The binder covered a long helical face of Bacteriocin UviB from Desulfofarcimen acetoxidans, a stripe of hydrophobic side chains with arginines near both ends and in the middle. It was a 91-residue minibinder of two helices joined by a loop.

Target: MDDAIIKGALEQGIWAALFVSLFYYQLKESKHREERLMAFIDDIAQQFKILDSRTNKISCDIDDIKKQLKGRRTSNG

Starting binder: PSIKEVIQATKKDVADNPGDIASNVAAKTKNFIDPVLADPNLPGKGEMALIALVILALALSIIAKIGKKQMKELNDLEAELEEVEAEEAGN

Structure prediction before any mutation:
Amino acid sequence: MDDAIIKGALEQGIWAALFVSLFYYQLKESKHREERLMAFIDDIAQQFKILDSRTNKISCDIDDIKKQLKGRRTSNG
Amino acid sequence: PSIKEVIQATKKDVADNPGDIASNVAAKTKNFIDPVLADPNLPGKGEMALIALVILALALSIIAKIGKKQMKELNDLEAELEEVEAEEAGN
Repeated sequence: MDDAIIKGALEQGIWAALFVSLFYYQLKESKHREERLMAFIDDIAQQFKILDSRTNKISCDIDDIKKQLKGRRTSNG
Repeated sequence: PSIKEVIQATKKDVADNPGDIASNVAAKTKNFIDPVLADPNLPGKGEMALIALVILALALSIIAKIGKKQMKELNDLEAELEEVEAEEAGN
């Protein structure tokens, strides 16, 4: 029911994607600027790969904790 | 290791993960913007800086949401564990 926060994040992402796309089109006039920006974007993407890997490990650990707690509760009743 | 020890280790990982990544992302953004603004011969440097700042804002927003979600899950599980332990001890 509380979709307002999710909608705000999606709207920001859509506008940011359009804004970046328009600037990418403008930057095609200079390979030097394009290369600098692509290297920066690649650096950020690499950080998100690390974030994704760590987040997945944590999610697995959380699922294991949930299973252990449910096992203890079902043995009582 | 005990469930309590696993929860505490996992909370440390959840706290460290988004903080480390956010610091790295902010540093990479600064290292991109500073030379761009300092270059007297670079056309469009305001546009390059603006794009980088938009990317930074989106990245920090995503990182913060992930950290908050996982920390909430762990806090809920820690509370559930305390209830289970209290029930077992309250015989």

All structures and effects on binding described here were computed, and none was measured. Each variant was made from the running best and compared with it, and every mutation was in the binder.

## Variant 1: D13F/D20W/T29I

In the first helix, D13 lay against target I58 near the like-charged D61, D20 formed a salt bridge with target R54, and T29 touched target F40. With D13F/D20W/T29I, predicted binding was weaker. The new residues met I58, R54 and F40 respectively, but tryptophan could not supply the salt bridge, and binder N17 moved its hydrogen bond from target T55 to R54. The lost charge pairing may have outweighed any benefit of added hydrophobic surface.

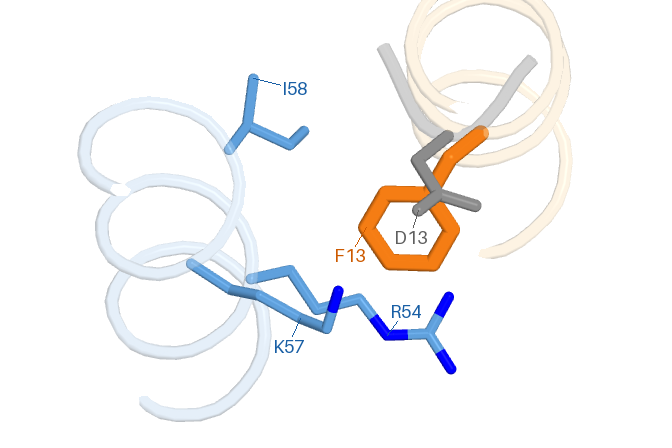
D13F is shown near target R54, K57 and I58, with the old side chain gray, the new one orange and target residues blue. Throughout, dashed lines are the polar contacts of just the one model drawn; the discussion ignores those that don't recur across predictions.

## Variant 2: Q70V/E80G

Q70V/E80G altered the second helix, where Q70 hydrogen-bonded to the backbone of target T55 and touched I58, while E80 rested against target L69. The predicted effect was negative. V70 only grazed its partners, G80 made no lasting contact, and binder N17 lost its bond to T55. Valine cannot replace an amide's hydrogen bond and glycine tends to loosen helices, so either could have contributed.

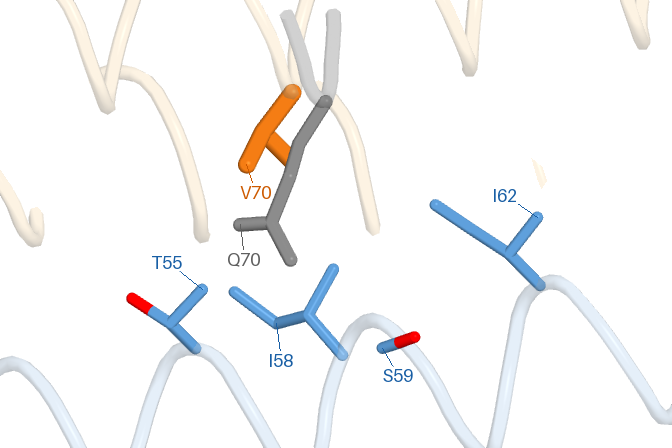
Q70V is shown with target T55, I58, S59 and I62.

## Variant 3: F32Y/P43Y/Q70N

Binder F32 sat against target R36, L37 and F40, the backbone of loop residue P43 hydrogen-bonded to target R33, and Q70 bonded to target T55. F32Y/P43Y/Q70N was disfavored by the calculation. Y32 kept the same neighbors and Y43 touched R33, but the hydrogen bonds from positions 43, 70 and 17 disappeared. Asparagine, one carbon shorter than glutamine, may have been unable to reach the target backbone.

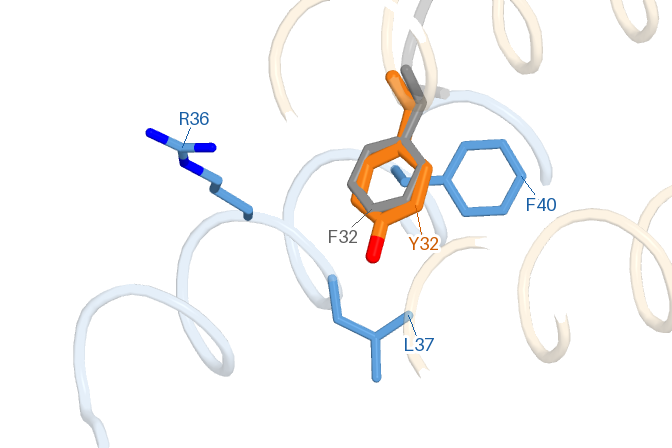
F32Y is shown with target R36, L37 and F40.

## Variant 4: I7A/F32L/I55V

I7A/F32L/I55V shrank hydrophobic side chains along the binder: I7 against target I65, F32 against target R36, L37 and F40, and I55 against target F40, I41 and I44. It was predicted to weaken binding. The complex could not be modelled reliably, leaving the new contacts unknown. Trimming several hydrophobic anchors together plausibly removed too much buried surface.

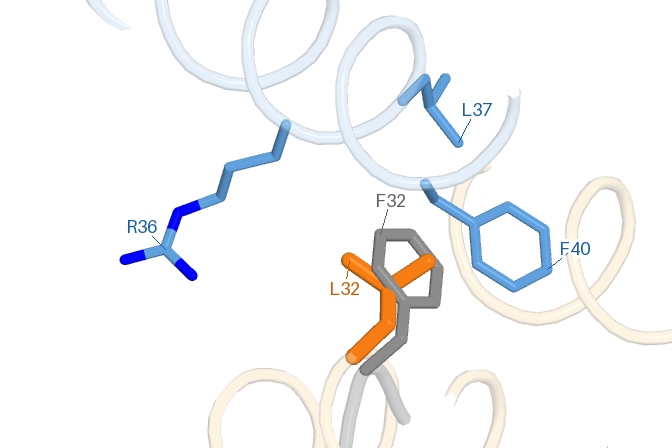
F32L is shown with target R36, L37 and F40.

## Variant 5: I62Y/E80P

On the second helix, I62 touched target F48 and E80 touched target L69. I62Y/E80P was predicted to destabilize the complex. Y62 reached target L51 as well as F48, but P80 merely brushed target R73, and binder E87 lost its salt bridge to that arginine. Proline lacks the backbone NH that a helix needs and may have disturbed this end, although the tyrosine's bulk could also have mattered.

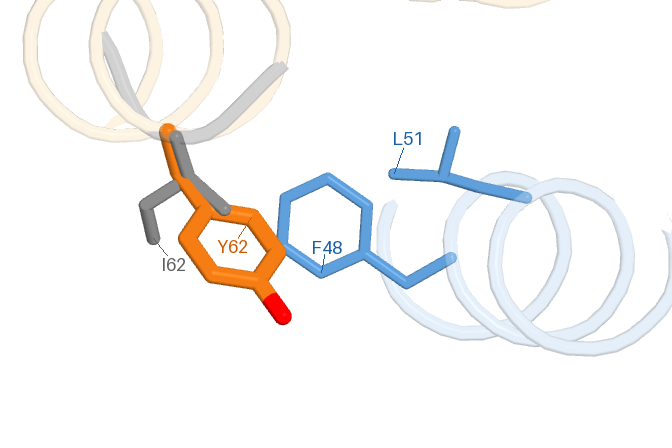
I62Y is shown with target F48 and L51.

## Variant 6: L42F/Q70E/E88R

Before L42F/Q70E/E88R, L42 lay against target R33, Q70 bonded to target T55, and E88 paired with target R72. Predicted binding was weaker. F42 added contact with target R36, but R88 put a positive charge beside R72, and the salt bridge from binder D20 to target R54 was lost. E70 touched target I58 without bonding to T55, probably because a carboxylate cannot donate a hydrogen bond to a backbone carbonyl.

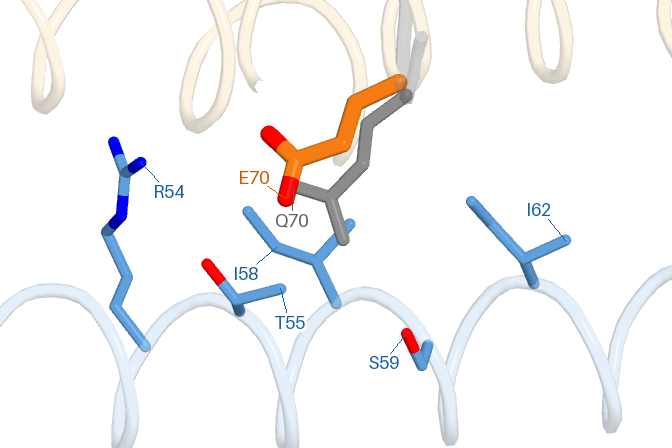
Q70E is shown with target R54, T55, I58, S59 and I62.

## Variant 7: D13N/E47L

D13N/E47L removed two binder charges: D13, which touched target I58 near D61, and E47, which grazed target Q26 and R33. The predicted effect was negative. N13 still met I58 without the like-charge pairing, L47 found no stable partner, and binder I55 lost touch with target I41. These small shifts did not clearly explain the result.

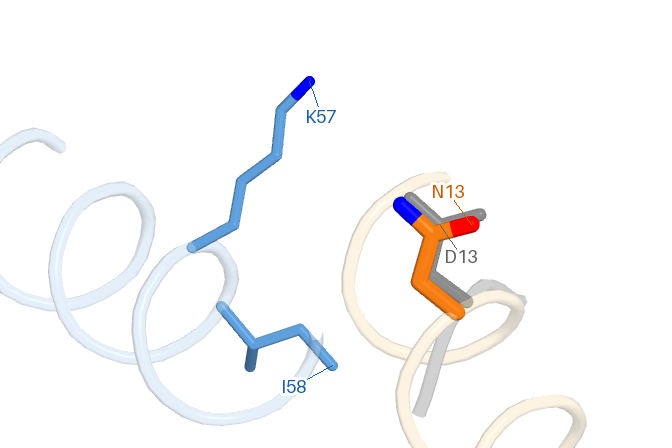
D13N is shown with target K57 and I58.

## Variant 8: F32W/I66L/L81I

Binder F32 contacted target R36, L37 and F40, while I66 met target L51 and L81 met target L69. The calculation disfavored F32W/I66L/L81I. All kept their partners, with W32 adding a hydrogen bond to the R36 backbone and L66 reaching target T55. However, binder N17 lost its bond to T55 and binder E83 its salt bridge to target R73. Even conservative swaps may have shifted the helices enough to disrupt polar contacts elsewhere.

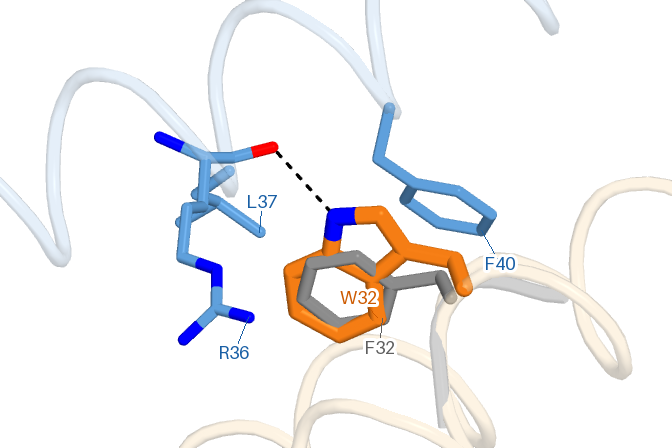
F32W is shown with target R36, L37 and F40.

## Variant 9: E47Y/A59G/L74M

E47Y/A59G/L74M changed the second helix, where E47 grazed target Q26 and R33, A59 touched target F48, and L74 touched target I62. Predicted binding was about the same, and the running best was retained. Y47 settled against Q26, G59 nearly lost F48, M74 kept I62, and binder T10 gained target I65. Small gains and losses may have cancelled.

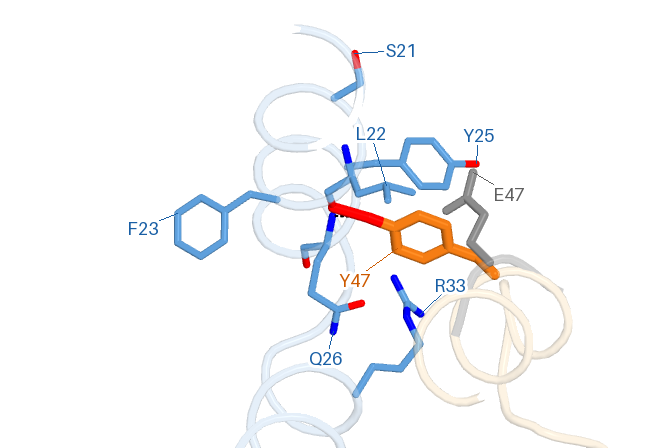
E47Y is shown with target S21, L22, F23, Y25, Q26 and R33.

## Variant 10: A52P/I62V

Binder A52 and I62 rested against target F40 and F48, respectively. A52P/I62V had an essentially neutral predicted effect and was not carried forward. P52 added contact with target L37 and V62 kept F48, while binder D39 lost its salt bridge to target R36. Proline may have been tolerated here because it lay nearer the start of the helix and offered useful nonpolar surface.

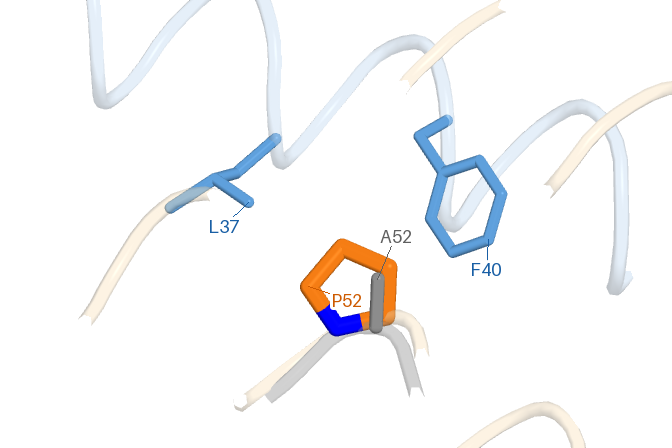
A52P is shown with target L37 and F40.

## Variant 11: I7R/M48G

I7R/M48G replaced I7, which touched target I65, and M48, which lay along target R33 and R36. It was predicted to destabilize the complex. No trustworthy arrangement of the chains emerged, so any explanation is tentative. A charge facing isoleucine and the loss of methionine's side chain could each have undermined one end of the interface.

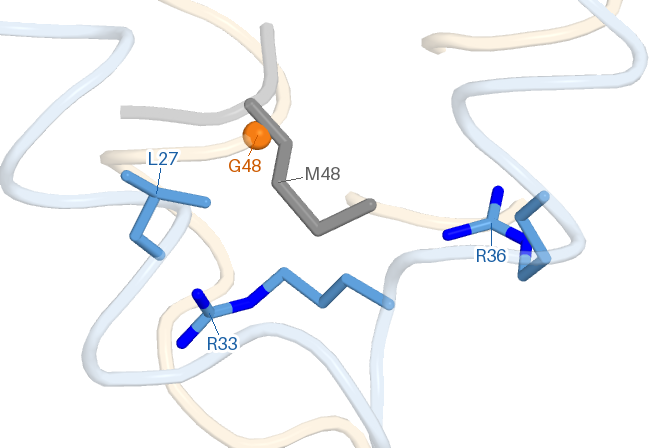
M48G is shown with target L27, R33 and R36.

## Variant 12: A15V/I21T

In the first helix, A15 had no lasting contact with the target, whereas I21 touched target Q47, I50 and L51. A15V/I21T was predicted to strengthen binding and became the running best. V15 stayed out of the interface, and T21 kept Q47 and L51 but gave up I50. A smaller, more polar residue may have suited the spot beside Q47, though the contacts did not establish this or separate the two mutations.

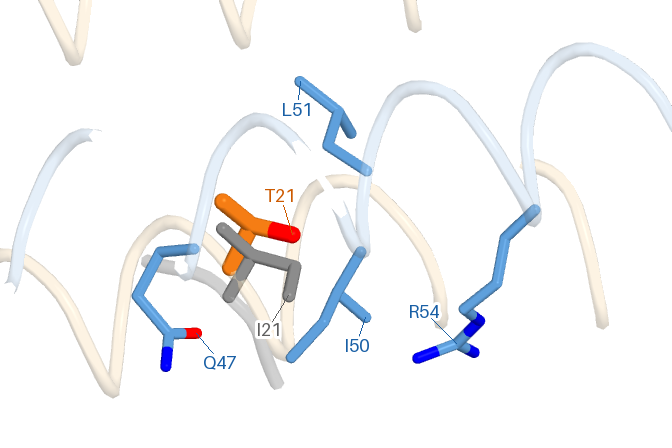
I21T is shown with target Q47, I50, L51 and R54.

## Variant 13: F32P/G44A/E88A

In the running best, F32 met target R36, L37 and F40, G44 brushed target R33, and E88 formed a salt bridge with target R72 and a hydrogen bond with N76. With F32P/G44A/E88A, predicted binding was far weaker. P32 retained only F40, and neither alanine engaged the target steadily. The salt bridges from binder D39 to target R36 and binder E87 to target R73 also vanished. Damage at both ends, perhaps including a proline-distorted helix, likely explained the large drop.

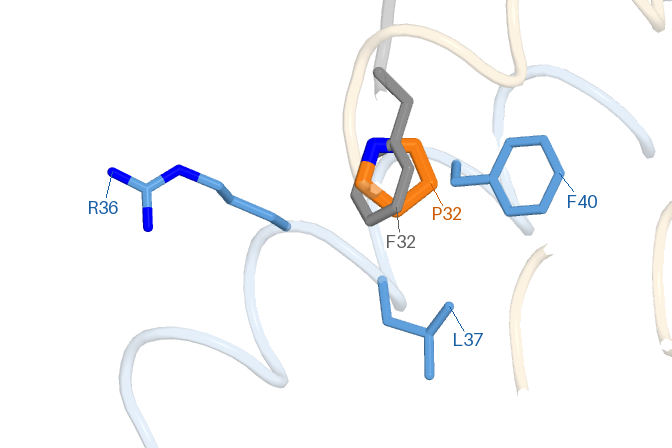
F32P is shown with target R36, L37 and F40.

## Variant 14: I3L/K12Q

Near the binder's N-terminus, I3 touched target Q68 and L69, while K12 had no regular partner. I3L/K12Q left predicted binding essentially unchanged and was not kept. L3 additionally reached target I65 and Q12 remained unengaged, while binder E73 and V84 lost contact with target I62 and R72, respectively. Leucine apparently filled much the same hydrophobic role as isoleucine.

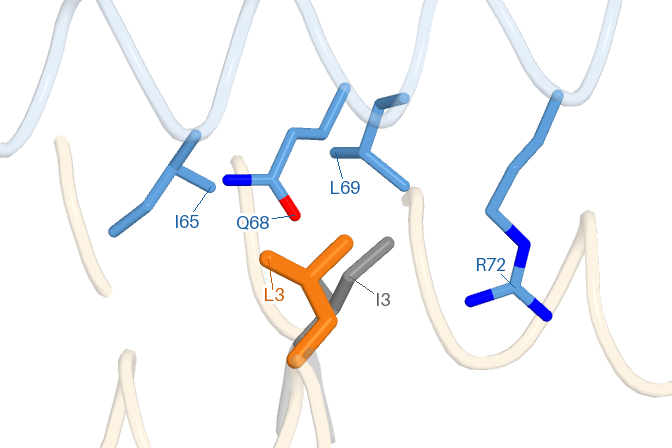
I3L is shown with target I65, Q68, L69 and R72.

## Variant 15: G19S/L50K/L58K

G19S/L50K/L58K changed positions with no steady target contact in the running best, although L50 and L58 had touched target F23 and A16 in the starting model. The predicted effect was positive, and this became the running best. None of the new side chains engaged the target, though binder P43 gained contact with target E29. The benefit was probably indirect: serine suits a helix better than glycine, and lysine suits an exposed surface better than leucine.

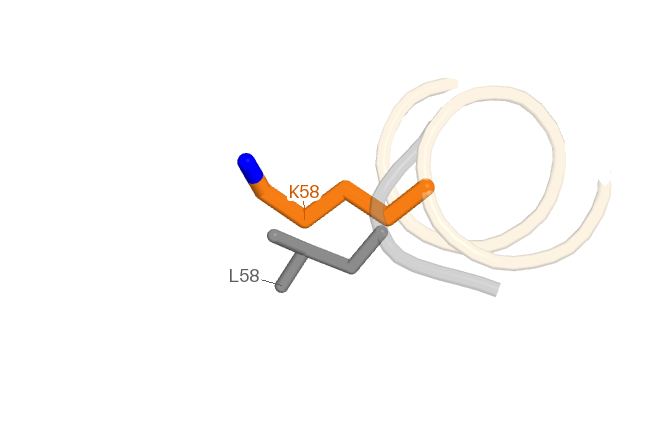
L58K is shown with no target residue close enough to be drawn.

## Variant 16: I7E/D13V/E88D

Binder I7 touched target I65, D13 touched target I58 near D61, and E88 bonded to target R72 and N76. I7E/D13V/E88D was predicted to weaken binding. V13 kept I58, but E7 and D88 made only glancing contact with I65 and R72, and binder E73 and L74 lost target I62. Glutamate probably matched the hydrophobic patch poorly, while aspartate kept the charge but seemed too short for the salt bridge.

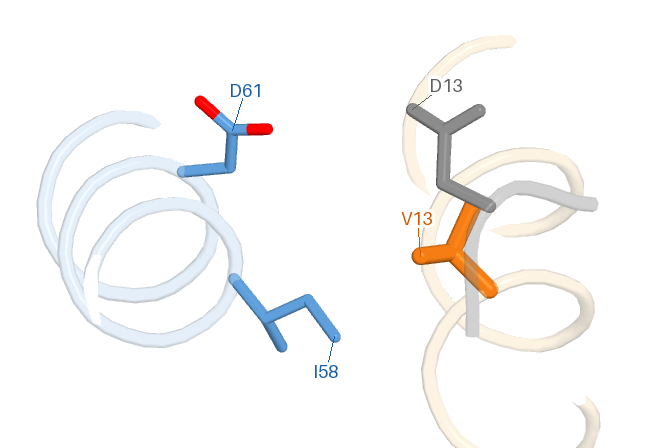
D13V is shown with target I58 and D61.

## The final design and what the target wants

The best design was variant 15, carrying A15V/G19S/I21T/L50K/L58K. Its predicted binding was far stronger than that of the start, and its interface was modelled with confidence.

Final binder: PSIKEVIQATKKDVVDNPSDTASNVAAKTKNFIDPVLADPNLPGKGEMAKIALVILAKALSIIAKIGKKQMKELNDLEAELEEVEAEEAGN

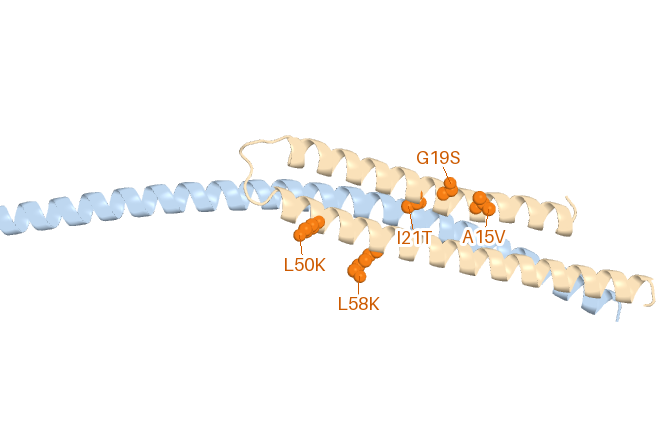
The whole final complex is shown with the target pale blue, the binder pale orange and the side chains that differ from the start as orange spheres.

The predictions favored preserving hydrophobic cover along the target's stripe: binder F32 and I55 at target F40, binder I62 at F48, binder I66 at L51, and binder I3, I7, L74 and L77 around target I62, I65 and L69. Every variant altering I7 or F32 was disfavored, while similar aliphatic residues appeared tolerable at binder positions 3, 62 and 74. Because mutations always came in groups, these individual preferences remained inferences.

Polar contacts seemed to need both suitable chemistry and reach. The calculations favored retaining binder Q70 and N17 at target T55, and acidic residues facing the target's arginines: D39 at R36, D20 at R54, E83 and E87 at R73, and the full length of E88 at R72. No variant that removed binder D13's charge near target D61 was favored.

The predicted gains came with threonine at binder position 21 and changes outside the contact surface, including lysines in place of unengaged leucines. The predictions argued against charges facing target I65, positive charge beside target R72, trimming several hydrophobic anchors at once, and proline at binder positions 32 or 80.